What part of the target does this binder cover? It covers a mostly greasy patch where loops meet the edges of helices and strands, with one acidic residue near its middle. The target is a NifU-like N-terminal domain-containing protein from Desulfomicrobium, and its relatives are known as scaffolds for assembling iron-sulfur clusters. The binder is a nanobody, a single antibody domain that grips through three loops, CDR1 to CDR3, held up by a framework. All structures and binding outcomes here are computed from a modeled interface, and none is measured.

The target sequence: MSLSLEDLELRAFDPPHLGMPGWACQAGRWEDCGRFVEIFVAVRDGRIIDVGFLTNIPGDGLVCASAYCDEVLQKTVEEAQALREQDILALFPSPKREDAALQDILRICVDAGVRSITACSPEP

The starting nanobody: QVQLQESGGGLVQPGGSLRLSCAASGTGANLLYAGWYRQAPGKERELVASIMLFDYTLYAESVEGRFTISRDNVKNTLYLQMNSLKPEDTAMYYCRDRATNSWGQGTQVTVSS

Both chains are numbered sequentially from their first residue, so the nanobody numbers may differ from standard antibody schemes.

How does the starting nanobody sit on this patch? In CDR1, binder Tyr33 rests against target Leu18, Leu54 and Thr55, and its side chain hydrogen-bonds to the backbone of Thr55. In CDR2, Met52 touches Leu62, Leu53 touches Phe36 and Asn56, Tyr56 covers Pro58, and Leu58 covers Phe13. In CDR3, Arg98 forms a salt bridge with Asp14, hydrogen-bonds to the backbone of Pro15 and lies along Leu18, while Ala99 pairs backbone to backbone with Met20. Two framework residues help: Tyr37 hydrogen-bonds to Asp14, and Leu47 touches Phe13 and Asp14. This design is the first baseline. Each candidate below is compared with the baseline of its moment, and replaces it only if predicted to be better.

## Ser50 to Val with Leu58 to Phe

Is binding lost with Ser50 to Val and Leu58 to Phe, both in CDR2? Yes, predicted binding declines by a large margin, and the baseline stays. Before the change, binder Ser50 only grazes target Phe13, while Leu58 lies firmly against it. With both mutations, the model no longer finds a placement it can trust, so there are no new contacts to read. Both new side chains are bulkier, and crowding near Phe13 is a plausible cause, though the pair cannot be separated.

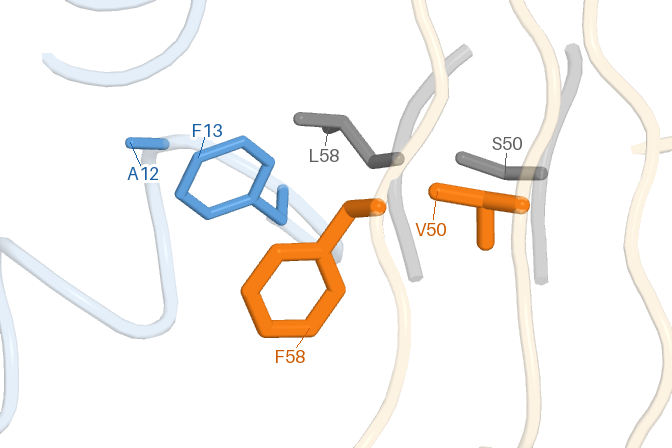
Leu58 to Phe and Ser50 to Val near target Ala12 and Phe13, with the old side chains in gray, the new ones in orange and the target's residues in blue. Each close-up shows one of several predicted models, with close polar atoms joined by dashes; a bond that most other predictions lack is treated as absent in the text.

## Tyr33 to Phe with Arg98 to Met

Relative to the baseline, is the candidate with Tyr33 to Phe in CDR1 and Arg98 to Met in CDR3 a tighter or a looser binder? Looser, and the predicted drop is large, so neither mutation is kept. Tyr33 starts with a hydrogen bond to the backbone of target Thr55, and Arg98 with a salt bridge to Asp14. The modeled complex becomes too uncertain to show what replaces them. Phe lacks Tyr's hydroxyl and Met lacks Arg's charge, so lost polar contacts probably matter, but this candidate does not say which loss weighs more.

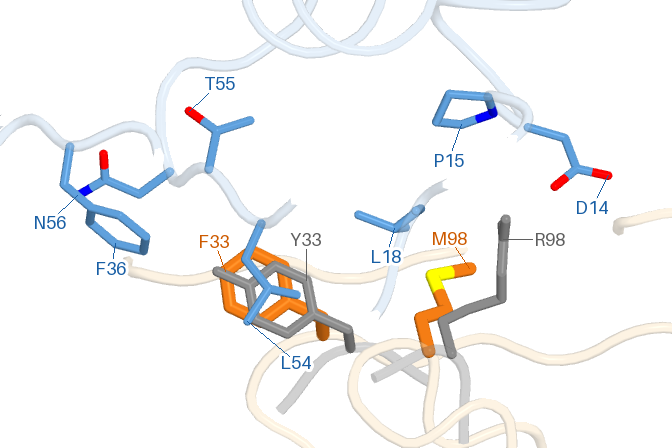
Tyr33 to Phe and Arg98 to Met, shown with target Asp14, Pro15, Leu18, Phe36, Leu54, Thr55 and Asn56.

## Tyr33 to His with Tyr56 to Gly

Suppose Tyr33 to His and Tyr56 to Gly were present. Would the nanobody become a poorer binder? Yes, a much poorer one by prediction, and the baseline is unchanged. In the baseline, Tyr33 of CDR1 covers target Leu18, Leu54 and Thr55, and Tyr56 of CDR2 covers Pro58. No dependable pose emerges for the new pair. Gly has no side chain to lay against Pro58, which likely costs contact there. His33 may contribute to the loss too, but its share is unknown.

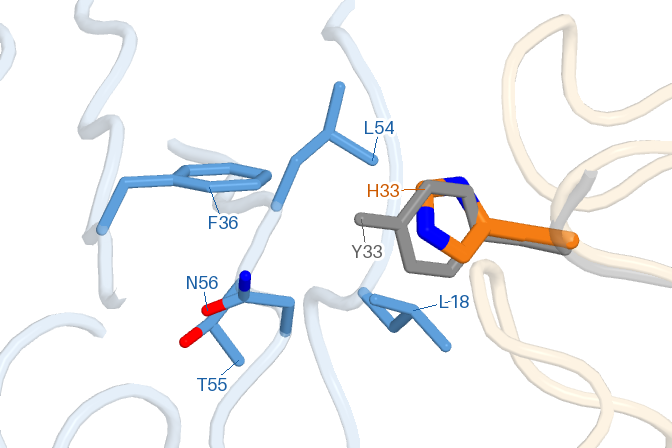
Tyr33 to His, laid onto the earlier design's pose, with target Leu18, Phe36, Leu54, Thr55 and Asn56.

## Ala99 to Ser with Thr100 to Ser

What change in predicted affinity results from Ala99 to Ser and Thr100 to Ser, neighbors in CDR3? Predicted affinity falls sharply, and neither mutation is carried forward. Ala99 makes a backbone-to-backbone hydrogen bond with target Met20, and Thr100 just brushes that same residue. Afterward the model cannot place the binder with confidence. Both swaps are small, and Ser can in principle make the same backbone bond, so the known contacts do not explain so large a fall.

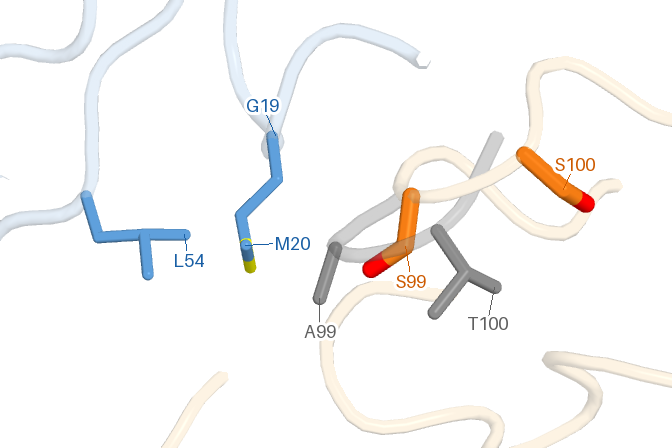
Ala99 to Ser and Thr100 to Ser beside target Gly19, Met20 and Leu54.

## Tyr56 to Asp with Arg98 to Thr

Is binding lost with Tyr56 to Asp in CDR2 and Arg98 to Thr in CDR3? Yes, the predicted loss is large, and the baseline stands. Tyr56 had been lying on target Pro58, and Arg98 had been paired with Asp14 while also reaching the backbone of Pro15 and the side of Leu18. The new complex is not modeled reliably. Thr carries no charge to answer Asp14, and Asp offers a charged group where an aromatic ring met a proline. Either could contribute to the loss.

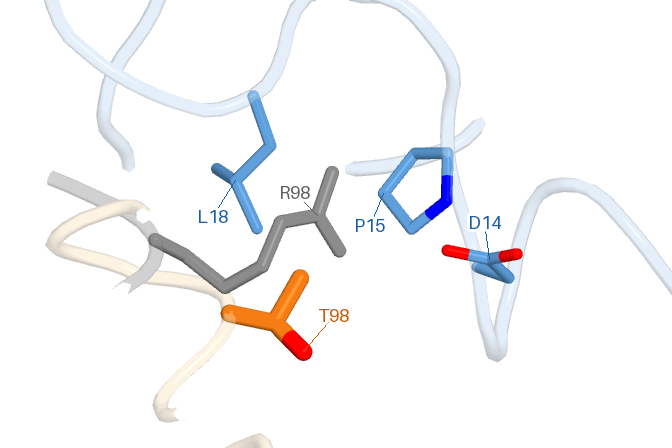
Arg98 to Thr, with target Asp14, Pro15 and Leu18.

## Arg98 to Met

Relative to the baseline, is the candidate with Arg98 to Met alone a tighter or a looser binder? Looser, again by a wide predicted margin, so Arg98 remains. This time nothing else changes, so the result belongs to this CDR3 position. Arg98 begins with its salt bridge to target Asp14, its hydrogen bond to the backbone of Pro15 and its contact with Leu18. The model gives no reliable view of Met98. Met is long enough to be greasy near Leu18 but has no positive charge for Asp14, which is the likeliest reason for the drop.

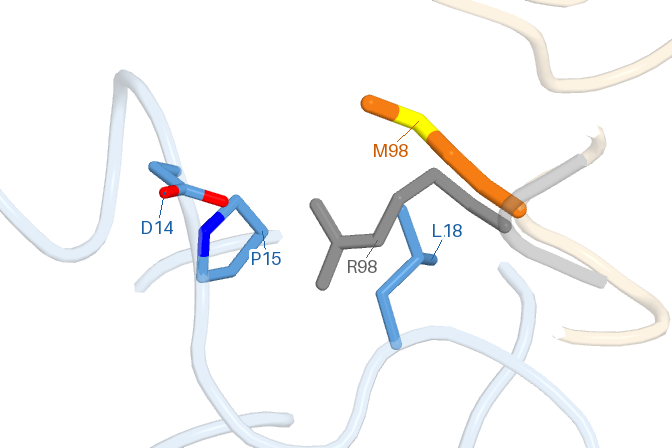
Arg98 to Met, with target Asp14, Pro15 and Leu18.

## Phe54 to Glu

Suppose Phe54 to Glu were present in CDR2. Would the nanobody become a poorer binder? No, a better one is predicted, and Glu54 enters the baseline. Phe54 sits at the rim of the interface, merely grazing target Asn56. Glu54 still touches Asn56 lightly and now comes near Arg35 as well. A negative side chain suits polar, positively charged surroundings better than an exposed aromatic ring does, which may account for the gain, although the contacts themselves remain slight.

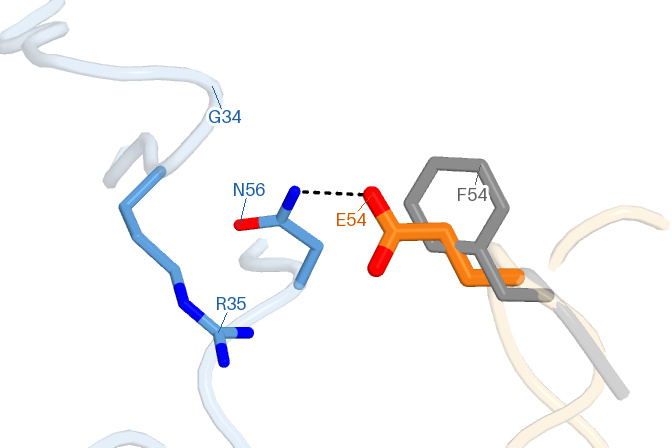
Phe54 to Glu, with target Gly34, Arg35 and Asn56.

## Tyr56 to Trp with Leu58 to Met

What change in predicted affinity results from Tyr56 to Trp and Leu58 to Met, both in CDR2? Predicted affinity holds about steady, so the baseline is left as it was. Trp56 covers target Pro58 just as Tyr56 does. Met58 keeps Leu58's contact with Phe13 and adds one with Ala12. Each mutation swaps like for like, aromatic for aromatic and greasy for greasy, which fits the even result. A hidden gain from one and loss from the other cannot be excluded.

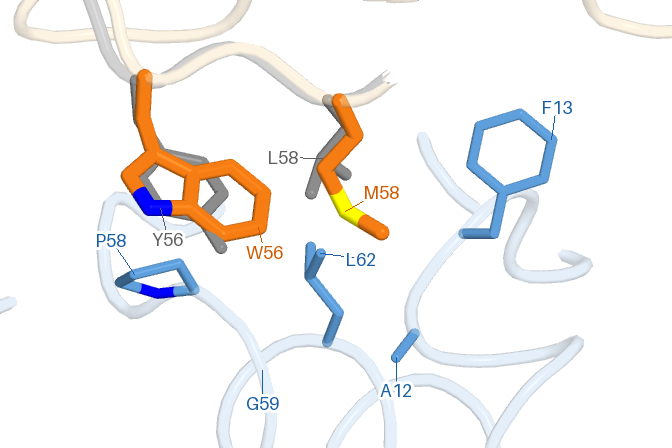
Leu58 to Met and Tyr56 to Trp, with target Ala12, Phe13, Pro58, Gly59 and Leu62.

## Tyr56 to Trp with Arg98 to Ala

Is binding lost with Tyr56 to Trp and Arg98 to Ala? Yes, predicted binding plainly declines, and neither mutation is kept. Here the modeled contacts can be compared. Trp56 stays on target Pro58 and also reaches Leu62. Ala98 still touches Leu18, but the salt bridge that Arg98 made with Asp14 is gone, and Met52 elsewhere in CDR2 loses its contact with Asn56. Since Trp56 gives up no contact of its own, the missing charge pair at Asp14 is the more likely cause.

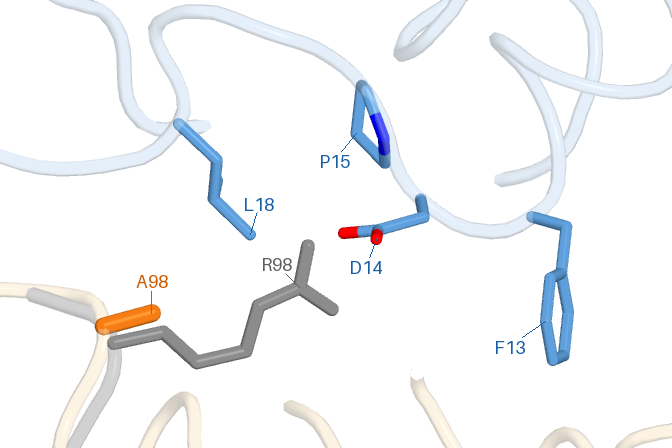
Arg98 to Ala, with target Phe13, Asp14, Pro15 and Leu18.

## Tyr59 to Asp with Thr100 to Arg

Relative to the baseline, is the candidate with Tyr59 to Asp in CDR2 and Thr100 to Arg in CDR3 a tighter or a looser binder? Tighter, by prediction, and both mutations join the baseline. Residue 59 grazes target Phe13 before and after. At position 100, the light touch of Thr on Met20 becomes a fuller contact with Arg. The framework's Tyr37 loses its hydrogen bond to Asp14, yet the overall prediction still improves. Arg's longer side chain reaching over Met20 is the visible gain, but the two mutations arrive together and share the credit.

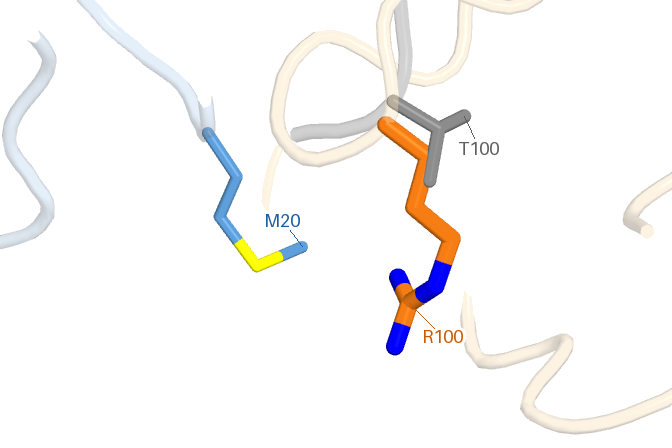
Thr100 to Arg, with target Met20.

## Met52 to Glu with Arg100 to Ser

Suppose Met52 to Glu and Arg100 to Ser were present. Would the nanobody become a poorer binder? Yes, far poorer by prediction, and the baseline keeps Met52 and Arg100. Met52, in CDR2, now spans target Asn56, Pro58 and Leu62, while Arg100 of CDR3 covers Met20. The model loses its sure footing once both are replaced. Glu puts a charge among largely nonpolar neighbors, a likely handicap. The shorter Ser may also give up contact with Met20, and the two effects cannot be told apart.

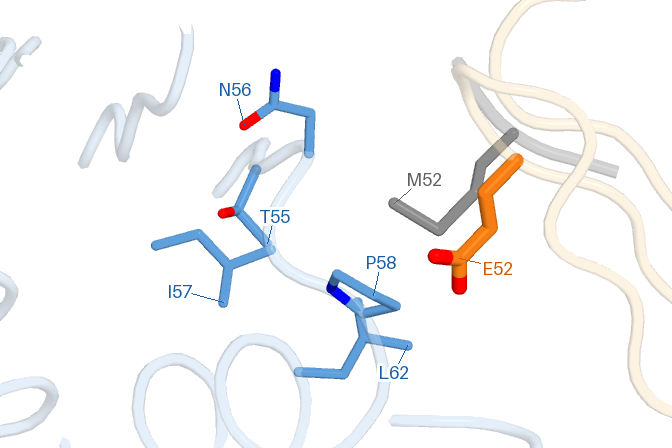
Met52 to Glu, with target Thr55, Asn56, Ile57, Pro58 and Leu62.

## Arg98 to Tyr

What change in predicted affinity results from Arg98 to Tyr alone? Predicted affinity falls steeply, and Arg98 stays in the baseline. Arg98 currently bridges to target Asp14 and lies against Leu18. With Tyr, the model offers no placement worth trusting. Tyr is large and can form hydrogen bonds, but it lacks the positive charge that Asp14 pairs with. That shortfall is a reasonable explanation, and it fits the other replacements seen here.

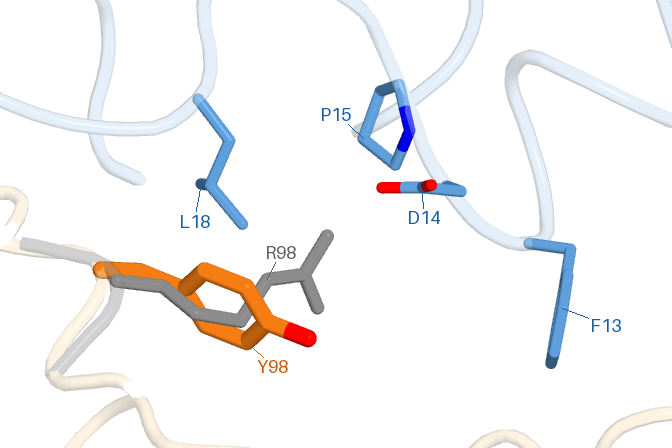
Arg98 to Tyr, laid onto the earlier design's pose, with target Phe13, Asp14, Pro15 and Leu18.

## Tyr56 to Leu with Asp59 to Leu

Is binding lost with Tyr56 to Leu and Asp59 to Leu, both in CDR2? Yes, predicted binding declines plainly, and the baseline is kept. The contacts hardly register it: Leu56 still meets target Pro58, and Leu59 still only grazes Phe13. Leu has no aromatic ring to lay on the proline, so a poorer match there is possible. The contact list alone does not explain the result, and the change at position 59 may play a part.

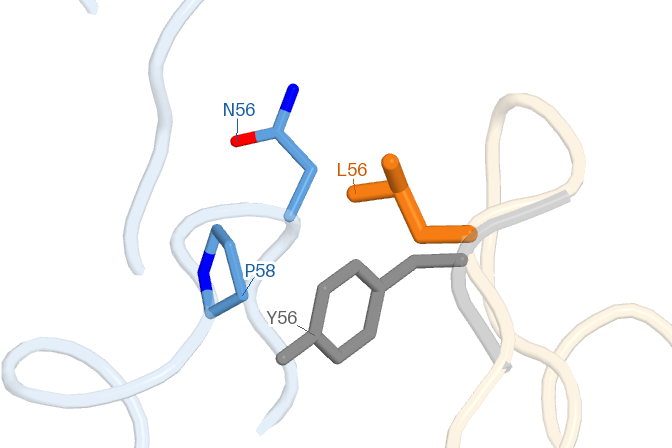
Tyr56 to Leu, with target Asn56 and Pro58.

## Tyr56 to Met with Asp59 to Val

Relative to the baseline, is the candidate with Tyr56 to Met and Asp59 to Val a tighter or a looser binder? Looser, with a large predicted drop, so both mutations are set aside. Met56 remains against target Pro58, and Val59 brushes Phe13 as Asp59 did. The one recorded loss lies next door, where Met52 no longer touches Asn56. Position 56 again lacks an aromatic ring, which may weaken the fit on Pro58, but these modest differences do not fully account for the size of the drop.

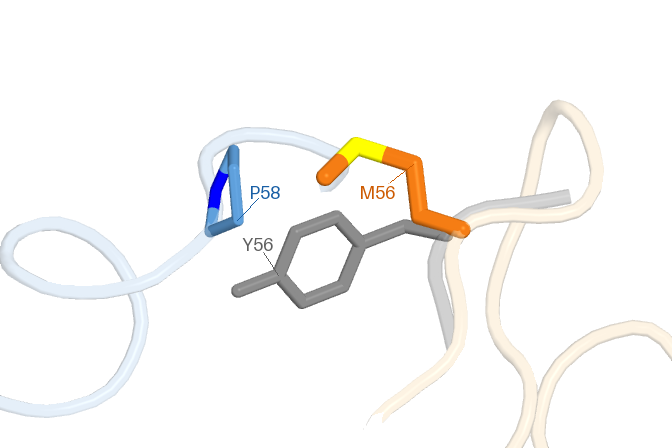
Tyr56 to Met, with target Pro58.

## Glu54 to Leu with Arg98 to Ala

Suppose Glu54 to Leu and Arg98 to Ala were present. Would the nanobody become a poorer binder? Yes, a much poorer one is predicted, and the baseline does not move. Leu54 grazes target Asn56 as Glu54 did. Ala98 keeps a contact with Leu18 but drops the salt bridge to Asp14. Tyr37 regains its hydrogen bond to Asp14, which evidently does not make up the difference. The lost charge at position 98 is the clearest deficit, and losing Glu54's charge may add to it.

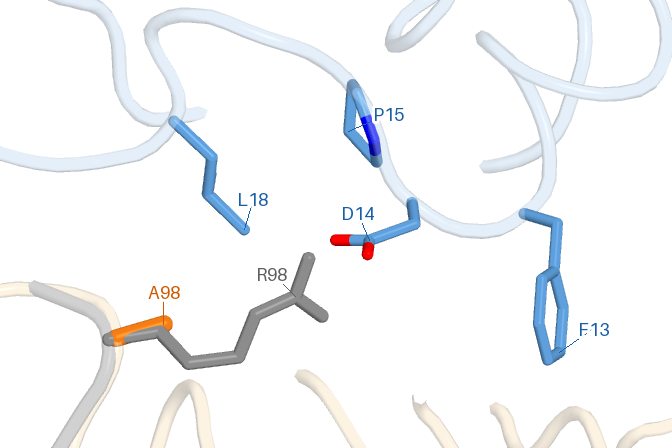
Arg98 to Ala, with target Phe13, Asp14, Pro15 and Leu18.

## Leu53 to Ile with Leu58 to Gln

What change in predicted affinity results from Leu53 to Ile and Leu58 to Gln, both in CDR2? Predicted affinity rises, and both mutations enter the baseline. Ile53 keeps Leu53's contact with target Asn56 but gives up the one with Phe36. Gln58 stays against Phe13, and its side chain gains a hydrogen bond to the backbone of Ala12. That new polar contact, added without leaving Phe13, is the likeliest source of the gain, though Ile53's share is not isolated.

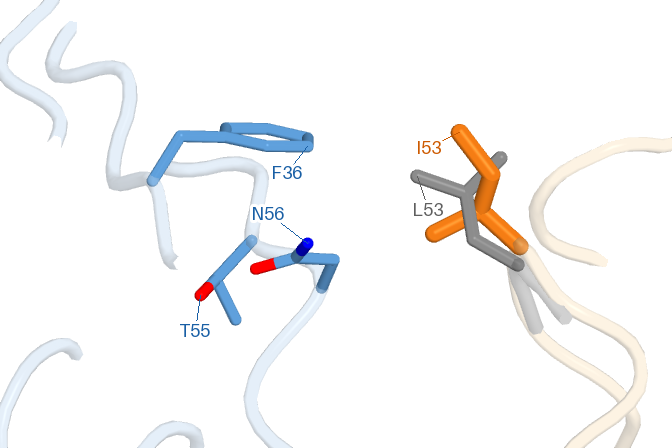
Leu53 to Ile, with target Phe36, Thr55 and Asn56.

## Asp59 to Gln

Is binding lost with Asp59 to Gln? No, it is preserved at about the same predicted level, and the baseline keeps Asp59. This CDR2 residue only skims target Phe13, and Gln59 does the same. A side chain with so little contact has little to lose, which would explain why removing the negative charge makes no clear difference.

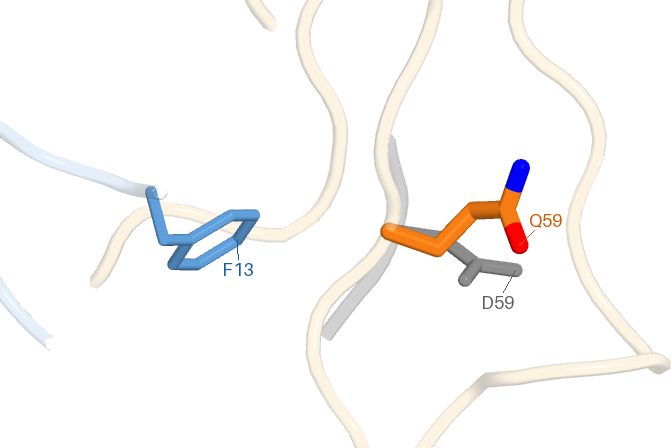
Asp59 to Gln, with target Phe13.

## Asp59 to Tyr

Relative to the baseline, is the candidate with Asp59 to Tyr a tighter or a looser binder? Neither; predicted affinity roughly matches, and Asp59 stays. This mutation restores the residue the starting nanobody had. Tyr59, despite its larger ring, still only skims target Phe13. The result hints that Thr100 to Arg did more than Tyr59 to Asp when the two arrived together, but other residues have changed since, so the hint is not proof.

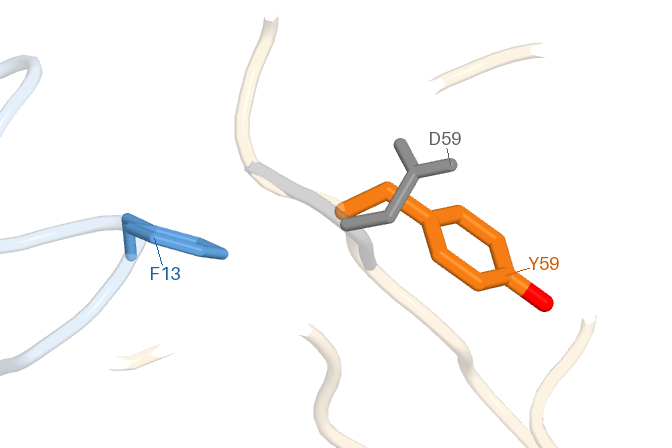
Asp59 to Tyr, with target Phe13.

## Tyr33 to Thr with Ala99 to Phe

Suppose Tyr33 to Thr and Ala99 to Phe were present. Would the nanobody become a poorer binder? Yes, far poorer by prediction, and neither mutation is adopted. Thr33 only skims target Leu18 and Leu54, and Tyr33's hydrogen bond to the backbone of Thr55 disappears. Phe99 keeps the backbone bond with Met20 and gathers contacts with Gly19, Met20, Phe40 and Leu54, while Ile53 now touches Leu54. Added greasy contact evidently does not compensate. The loss of Tyr33's ring and hydrogen bond is a likely reason, though a strained fit around the bulky Phe99 remains possible.

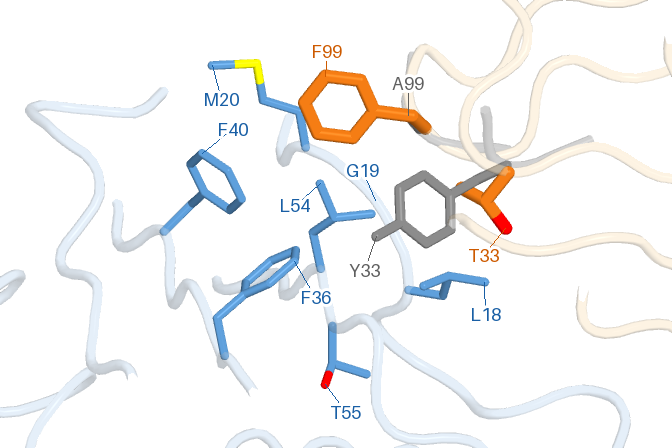
Ala99 to Phe and Tyr33 to Thr, with target Leu18, Gly19, Met20, Phe36, Phe40, Leu54 and Thr55.

## The overall best design

Which design stands at the end? It is the last baseline, the starting nanobody with Leu53 to Ile, Phe54 to Glu, Leu58 to Gln, Tyr59 to Asp and Thr100 to Arg. It is predicted to be far better than the start, and its modeled interface is confident. Glu54 now hydrogen-bonds to target Asn56, and the framework's Ala60 touches Phe13.

The final nanobody: QVQLQESGGGLVQPGGSLRLSCAASGTGANLLYAGWYRQAPGKERELVASIMIEDYTQDAESVEGRFTISRDNVKNTLYLQMNSLKPEDTAMYYCRDRARNSWGQGTQVTVSS

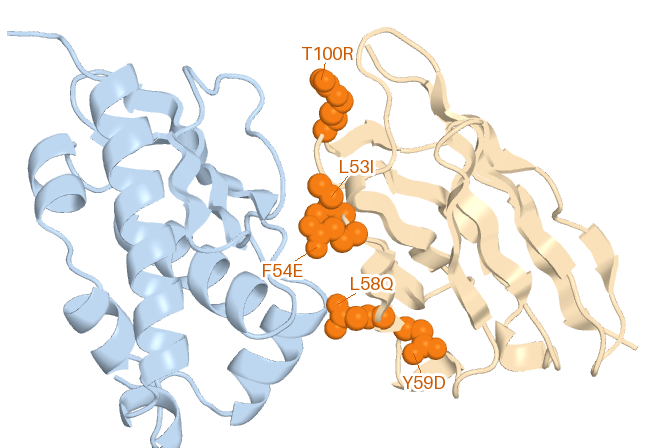
The whole final complex, with the target in pale blue, the binder in pale orange, and the side chains that differ from the start as orange spheres.

## What this target wants from a binder

Which positions carry the interface? The predictions most clearly favor Arg98, facing target Asp14. Met and Tyr each fail there alone, and Ala and Thr do no better in pairs. What they share is the lack of a positive charge, so a neutral side chain is best avoided.

What belongs at the other contact points? Tyr33 looks valuable for its ring and its hydrogen bond to the backbone of Thr55, but Phe, His and Thr were each tried only alongside another mutation. Position 56 seems to favor an aromatic ring over Pro58: Trp is tolerated beside Met58, whereas Gly, Asp, Leu and Met all appear in weaker pairs. Met52 suits the stretch from Asn56 to Leu62, and a charge there is a risk, again seen only in a pair.

Where does polarity help? Glu54 is favored on its own, near Asn56 and Arg35. Gln58 can hold Phe13 and reach the backbone of Ala12, while Met is tolerated there and the bulkier Phe appears in a much weaker pair. Arg100 probably helps by covering Met20. Ala99 is best left alone, since both pairs that alter it fare badly.

Where is there freedom? Position 59 accepts Asp, Gln or Tyr about equally in the final design, though Leu and Val sit in weaker pairs. Overall, the predictions favor keeping the charge pair at Asp14 and the aromatic contacts, then adding polar groups where the target offers partners, rather than simply adding greasy bulk.